Designing a minibinder against a DUF3024 domain-containing protein

This site on the DUF3024 domain-containing protein poses a mixed chemical problem. Aromatic side chains, acidic side chains and exposed backbone lie close together across its strands, loops and a stretch of helix, so a binder has to cover greasy surface without stranding polar groups away from water.

Target sequence: MAPWVYDPQSGGVKIPPRIFDEICKKAEIFASSRAWYPKTQLKLRFKSQFCYVDTFEEGDLRLMPLCRLRHFNQERWSFAVFTYGNERYEPCWFPDGKSEGTLEAALEVCEQFIV

Starting minibinder, 94 residues: NRREEERRRIVEEIVEIADELLEIVEEEPIDSPEYKMARDFVDSAINFLLKERAESEENIDEDDIEVMRAFFQVRFRINRNEREQRKRREEEEQ

Backbone model:
Amino acid sequence: MAPWVYDPQSGGVKIPPRIFDEICKKAEIFASSRAWYPKTQLKLRFKSQFCYVDTFEEGDLRLMPLCRLRHFNQERWSFAVFTYGNERYEPCWFPDGKSEGTLEAALEVCEQFIV
Amino acid sequence: NRREEERRRIVEEIVEIADELLEIVEEEPIDSPEYKMARDFVDSAINFLLKERAESEENIDEDDIEVMRAFFQVRFRINRNEREQRKRREEEEQ
Repeated sequence: MAPWVYDPQSGGVKIPPRIFDEICKKAEIFASSRAWYPKTQLKLRFKSQFCYVDTFEEGDLRLMPLCRLRHFNQERWSFAVFTYGNERYEPCWFPDGKSEGTLEAALEVCEQFIV
Repeated sequence: NRREEERRRIVEEIVEIADELLEIVEEEPIDSPEYKMARDFVDSAINFLLKERAESEENIDEDDIEVMRAFFQVRFRINRNEREQRKRREEEEQ
């Protein structure tokens, strides 16, 4: 028996539309405290259990993918970073080695890609 | 004991490899053979570590976390480099 116990690529719970605004507010609060804000802003899109986070800079014609968050509940998320070499979302662990953490902890890992 | 010392030595050697890869991707051009080798190595190492963790029922320990952090640090630097290159190319095409 070797089932994957902490697979950030599997599972998740559909994000109820009634909490989209709350998730967006958490992301905006996170962003508003960072050095790259407001030149770079986060744009969120929701699809089933996923929240896609892209970056947007004023004057740019296109959004740049940053990461994909997988929802379990408002306090438990896993994430994958968008890798430009492979052009796909690849799973990541949080710095403490766990596959799940807060939305803000995932964004803190991914912000290092905002140049 | 001796087994713990040997495991710790192995972990330190693995982390040193990751640190060397980090220096390569920080200093070499993206299109260089050194950079490509480092990127391929990191991709393979992370795939291996993720598969090993997915097949284990045991709690992750501090040695495992240290190894994972070291290789993810390199992947994150690679991603930052390549994201920045993609951004510059798009600006030049405008």

All structures and binding effects described here are computed predictions, not laboratory measurements.

The starting design lays its third helix along the site, with F76 against target C92, V109, Q112 and F113. Its second helix and the following loop gather around target W93. Target residues are always labelled as such, and all others belong to the binder. Each variant is made from the working design, the best so far, and compared with it.

Against the starting design, the L50R and E82D variant wins on predicted affinity. On helix 2, L50 touches only target W93, whereas arginine also reaches target W4 and Y6 and hydrogen bonds to the backbone of target P91. On helix 3, the shorter D82 trades a backbone hydrogen bond with target G85 for contact with target Y84. The wider reach at position 50 plausibly helps, though the two effects cannot be separated. Both mutations enter the working design.

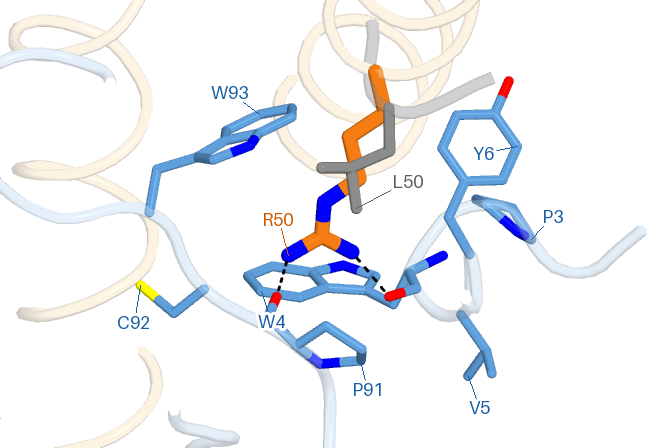
L50R near target W4, Y6, P91 and W93, with the old side chain gray, the new one orange and target residues blue. Throughout, dashed lines are the polar contacts of just the one model drawn; some don't hold up in repeat predictions, and the text doesn't count them.

Predicted affinity following R69E and E84D, both on helix 3, turns out lower. R69 donates a hydrogen bond to the backbone of target P95, which glutamate cannot do, and D84 gives up a faint contact with target V115. The lost bond seems the likelier cause.

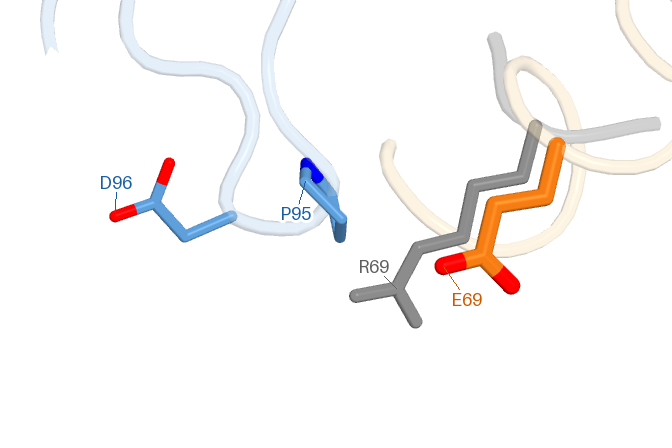
R69E beside target P95 and D96.

A54L on helix 2 and N79L on helix 3 are expected to render the binder far less potent. A54 has no stable target contact, but N79 hydrogen bonds to the backbone of target F82 and Y84 and rests against target F113. Leucine cannot make those bonds, which may explain the loss, but the variant cannot be placed reliably on the target, so its contacts are unknown.

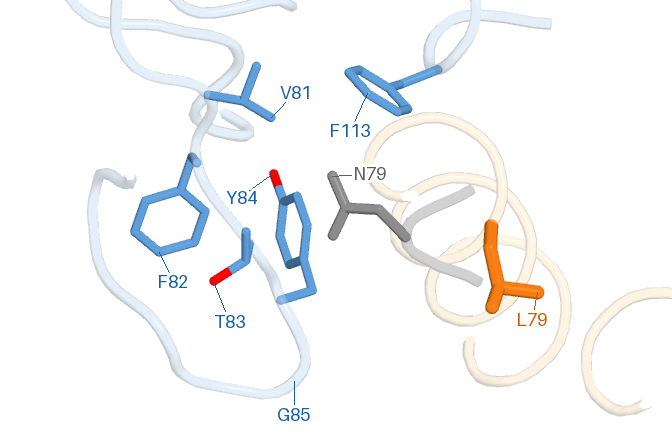
N79L laid onto the earlier design's pose, near target F82, Y84 and F113.

The R80Y variant loses on modelled affinity. This helix 3 tyrosine keeps arginine's contacts with target F113 and V115 and adds a hydrogen bond to the latter's backbone, but the salt bridge from K87 to target E57 disappears. That loss, or the reduced positive charge, may outweigh the new bond.

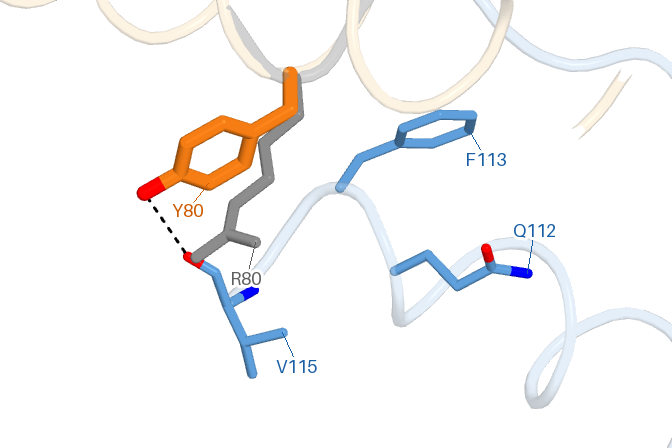
R80Y beside target Q112, F113 and V115.

With L49W and K51I on helix 2, computed affinity is about unchanged. Tryptophan loses leucine's light touch on target W93, while isoleucine grazes target M1 and W4 where lysine had no steady partner. Neither appears to bury much target surface, and neither is kept.

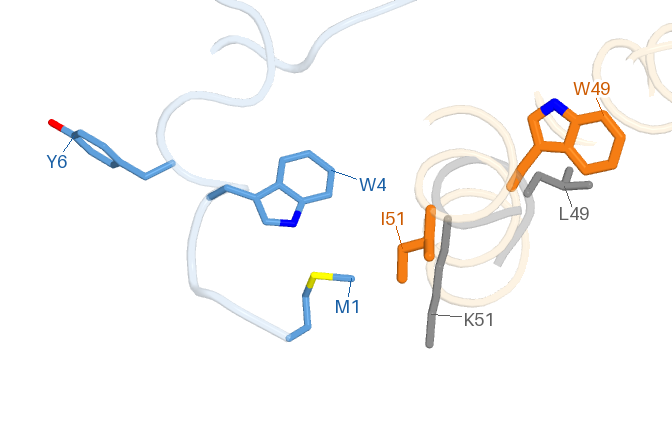
K51I and L49W with target M1, W4 and Y6.

R50M is predicted to leave the binder about equally potent. Methionine gives up the backbone hydrogen bond to target P91 but lies against target Y6, P8, P91 and W93. Nonpolar packing can apparently substitute for the polar contact here. The working design keeps arginine.

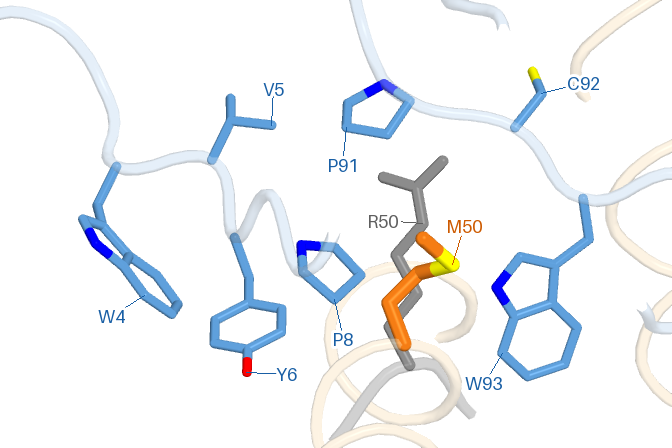
R50M among target Y6, P8, P91 and W93.

The variant with R53Q and R69K loses on predicted affinity. On helix 2, R53 covers target W93 and bonds to the backbone of target G97, and glutamine does neither. K69 stays positive but only brushes target P95, suggesting that charge alone does not preserve arginine's hydrogen bond. Either mutation could be responsible.

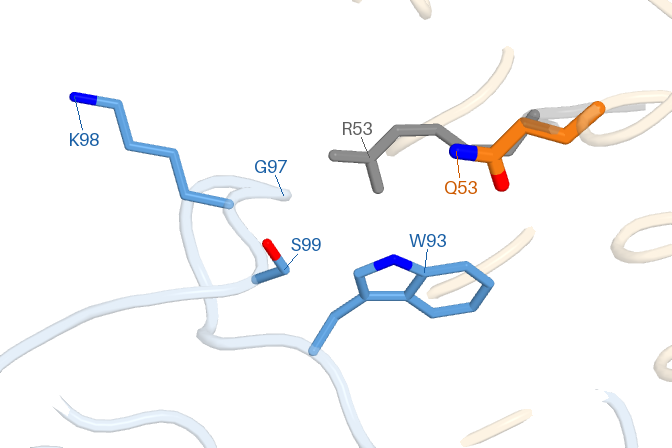
R53Q near target W93 and G97.

Modelled affinity following R69P turns out far lower. The hydrogen bond to target P95 is lost, and new contacts elsewhere do not compensate. Proline also lacks the backbone NH that a helix needs, so strain in helix 3 probably adds to the cost.

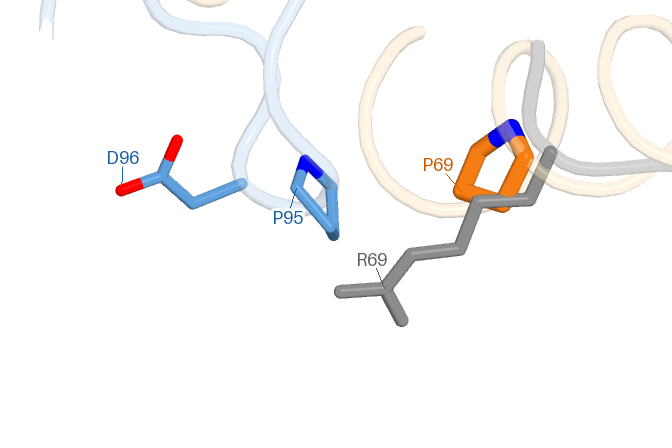
R69P beside target P95 and D96.

R69Y with K87Y is expected to make the binder much less potent. Y69 has no lasting contact with the target. Farther along helix 3, Y87 lies against target E57, R62 and M64 and hydrogen bonds to target D60, but forfeits lysine's salt bridge to target E57. The added packing seems a poor exchange for what the two basic residues supply.

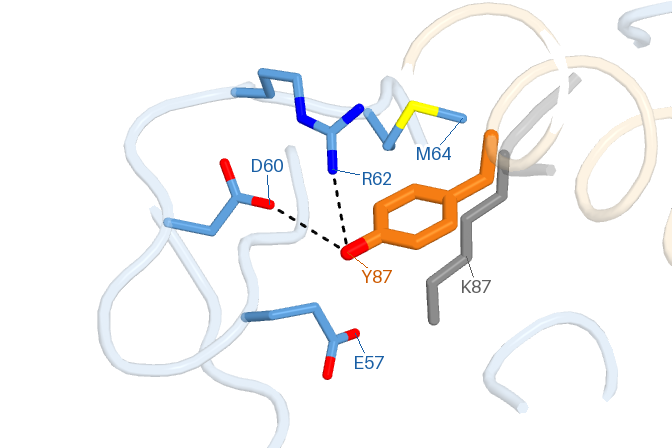
K87Y among target E57, D60, R62 and M64.

Against the working design, the L49M and R69S variant loses on computed affinity. Methionine, like leucine, only skims target W93 here, while serine appears too short to reach target P95. The contacts therefore point to position 69.

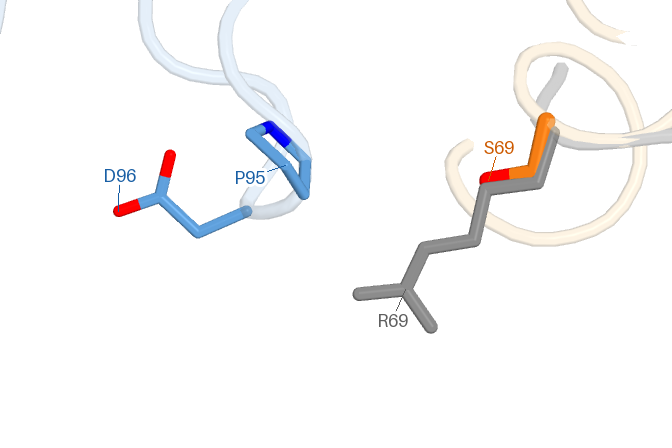
R69S near target P95 and D96.

Predicted affinity after R53E and R83M is far lower. E53 still touches target W93 but drops the bond to target G97. On helix 3, R83 hydrogen bonds to target T55 and the backbone of target F113 while lying against target M64, Y84 and F113. Methionine retains only the contacts with the two rings. Both mutations remove hydrogen bond donors and positive charge, so both may contribute.

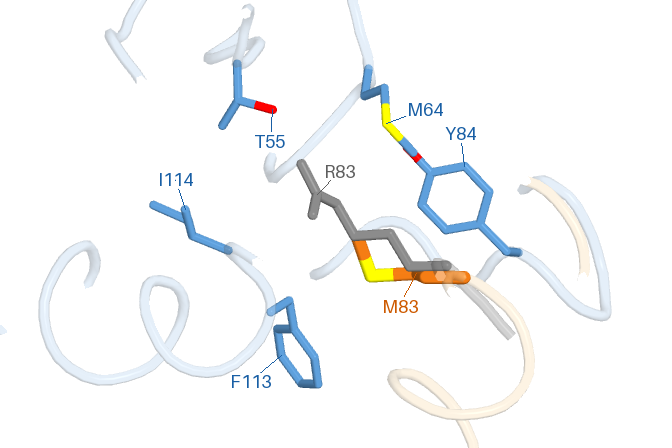
R83M among target T55, M64, Y84 and F113.

N47E and D82V are predicted to render the binder less potent. Position 47, on helix 2, makes no consistent target contact before or after, and valine touches target Y84 as aspartate does. The contacts do not explain this loss.

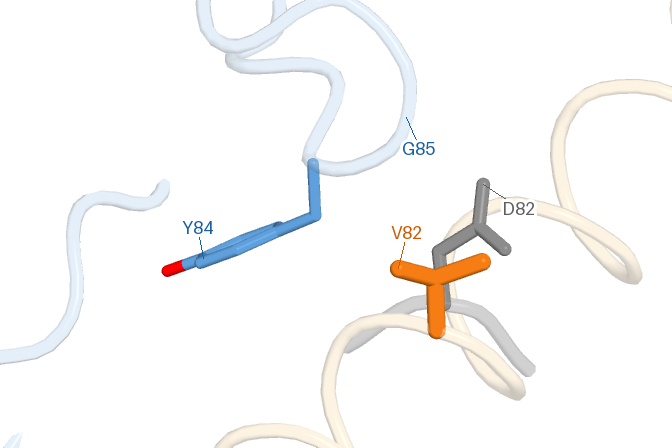
D82V beside target Y84 and G85.

The R69F and R83L variant loses heavily on modelled affinity. No dependable bound arrangement emerges, so the explanation rests on chemistry: neither nonpolar side chain can replace the arginines' hydrogen bonds to target P95, T55 and F113, a plausible reason for so large a drop.

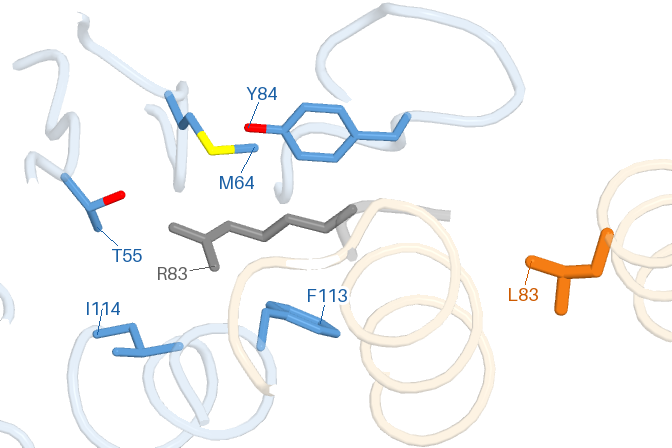
R83L laid onto the earlier design's pose, near target T55, M64, Y84 and F113.

Computed affinity following N47H and R50F stays about the same. Histidine gains contact with target W4, and phenylalanine spreads over target Y6, P8, P91, C92 and W93. The backbone hydrogen bonds from positions 50 and 53 disappear, along with some packing by F72 and R80. Gains and losses may cancel, and the pair is not kept.

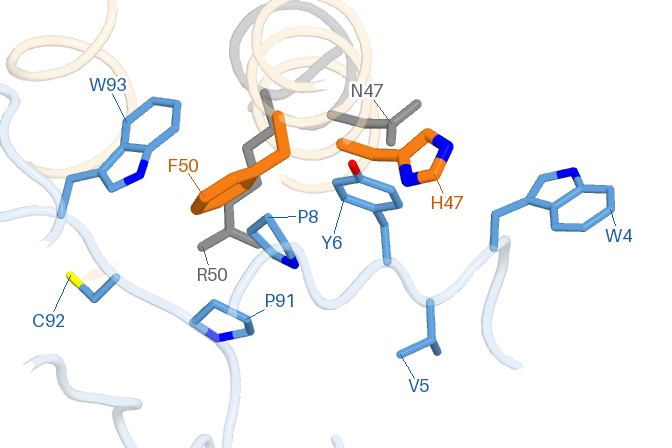
R50F and N47H with target W4, Y6, P8, P91 and W93.

E91R, near the end of helix 3, is expected to make the binder more potent. Glutamate only grazes target R62, whereas arginine forms salt bridges with target E57 and D60. R86 also gains a salt bridge to target E87. Matching the charge of this acidic patch is the likely benefit, and E91R joins the working design.

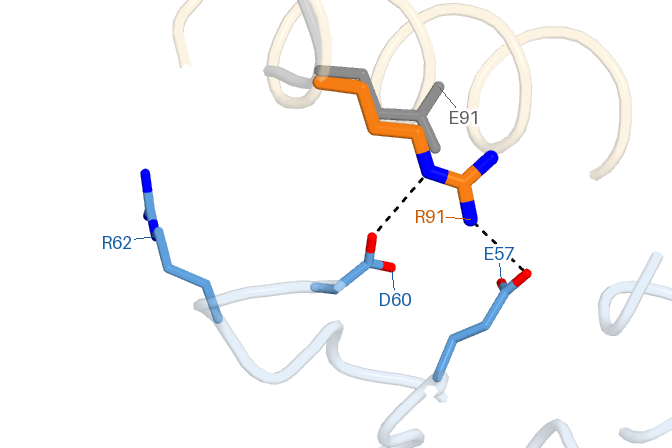
E91R beside target E57, D60 and R62.

Against this updated design, the R50E and R80H variant loses on predicted affinity. E50 gives up the bond to target P91 and hardly meets target W93. H80 bonds to the backbone of target F113 and V115 but no longer packs against the former, and R91 loses both salt bridges. Since methionine and phenylalanine are tolerated at position 50 without the hydrogen bond, any cost there more likely reflects poor packing or negative charge.

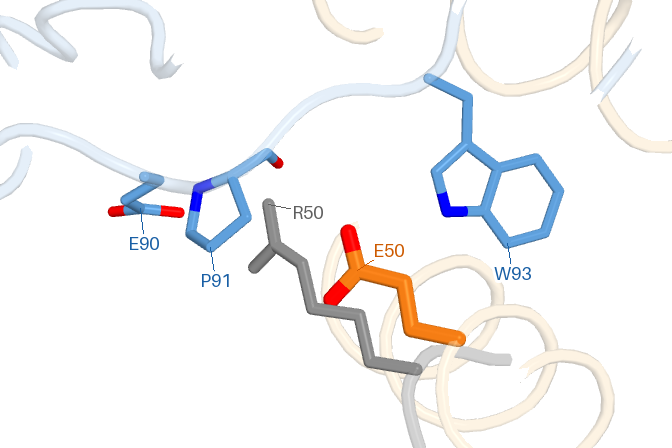
R50E near target E90, P91 and W93.

Modelled affinity following R75Q, on helix 3, is essentially unchanged. In this comparison arginine only brushes target T83, N86 and E90, and glutamine still brushes target E90, so there seems little to lose. R75 stays.

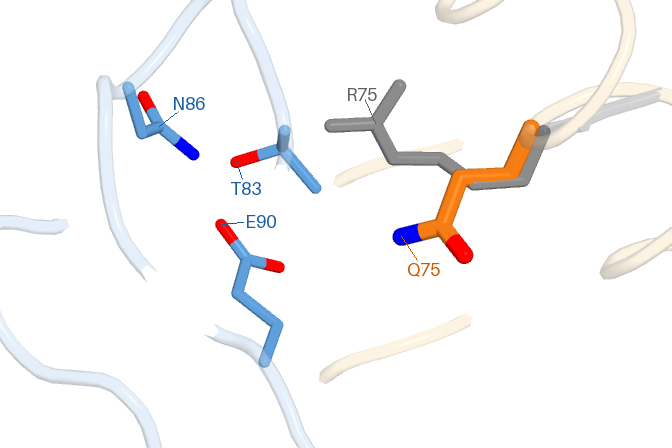
R75Q near target T83, N86 and E90.

L49M with I60M is predicted to render the binder more potent. Both original side chains make only glancing contacts. Now M49 settles against target W93, and M60, in the loop between helices 2 and 3, meets target W93 and G97. Flexible, unbranched methionines may fit around the ring well enough to offset the loss of R53's bond to target G97. Neither is tested alone, and both are carried forward.

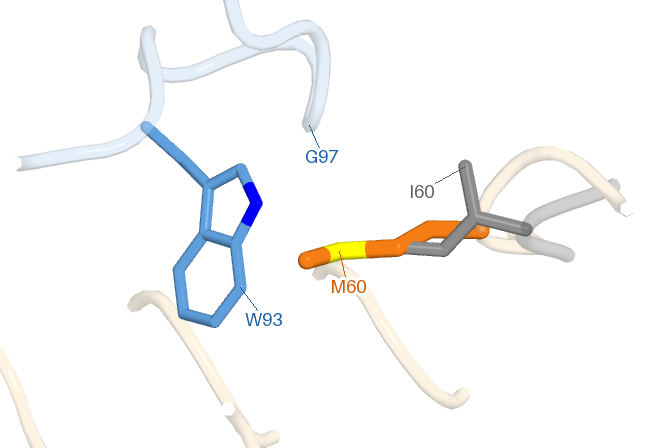
I60M beside target W93 and G97.

The D82E and K87E variant loses on computed affinity. E82 exchanges contact with target Y84 for its original bond to target G85. At position 87, the salt bridge to target E57 becomes a close approach of like charges, and R91 loses its bridge to target D60. Repulsion is the probable cause, although D82E may contribute.

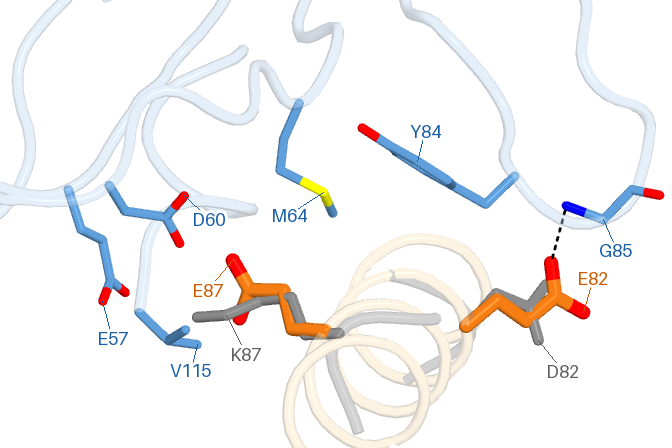
K87E and D82E with target E57, D60, M64, Y84 and G85.

The best design overall carries L49M, L50R, I60M, E82D and E91R. It is predicted to bind far better than the starting design, with a confidently modelled interface.

Final sequence: NRREEERRRIVEEIVEIADELLEIVEEEPIDSPEYKMARDFVDSAINFMRKERAESEENMDEDDIEVMRAFFQVRFRINRNDREQRKRREREEQ

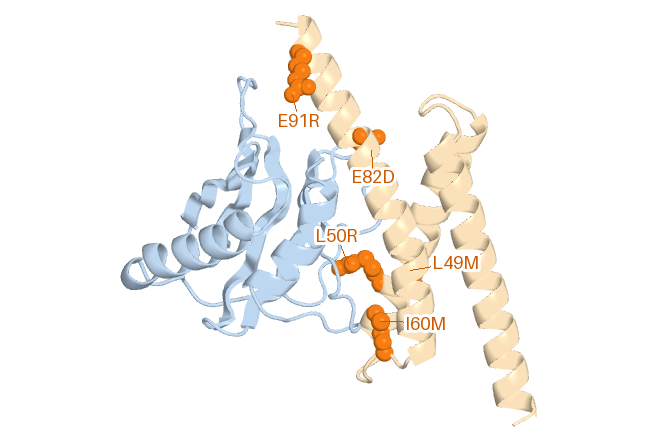
The final complex, with the target pale blue, the binder pale orange and side chains that differ from the start as orange spheres.

The predictions favor a binder that surrounds target W93 with long side chains and keeps F76 on the hydrophobic patch around target F113. Methionines at 49 and 60 help as a pair, alongside R53, M68 and F72. Position 50 accepts arginine or methionine, and phenylalanine at least in the company of H47.

Along helix 3, they favor hydrogen bonds to the target's backbone from R69, N79 and R83, although the evidence for the latter two comes only from paired mutations. Every variant that replaces R69 is predicted to bind more weakly, even the one with lysine. Arginine is preferred to tyrosine at 80, position 75 tolerates glutamine, and K87 and R91 supply positive charge opposite target E57 and D60. The predictions argue against proline at 69, nonpolar replacements for the backbone-binding residues, and acidic side chains facing that acidic patch.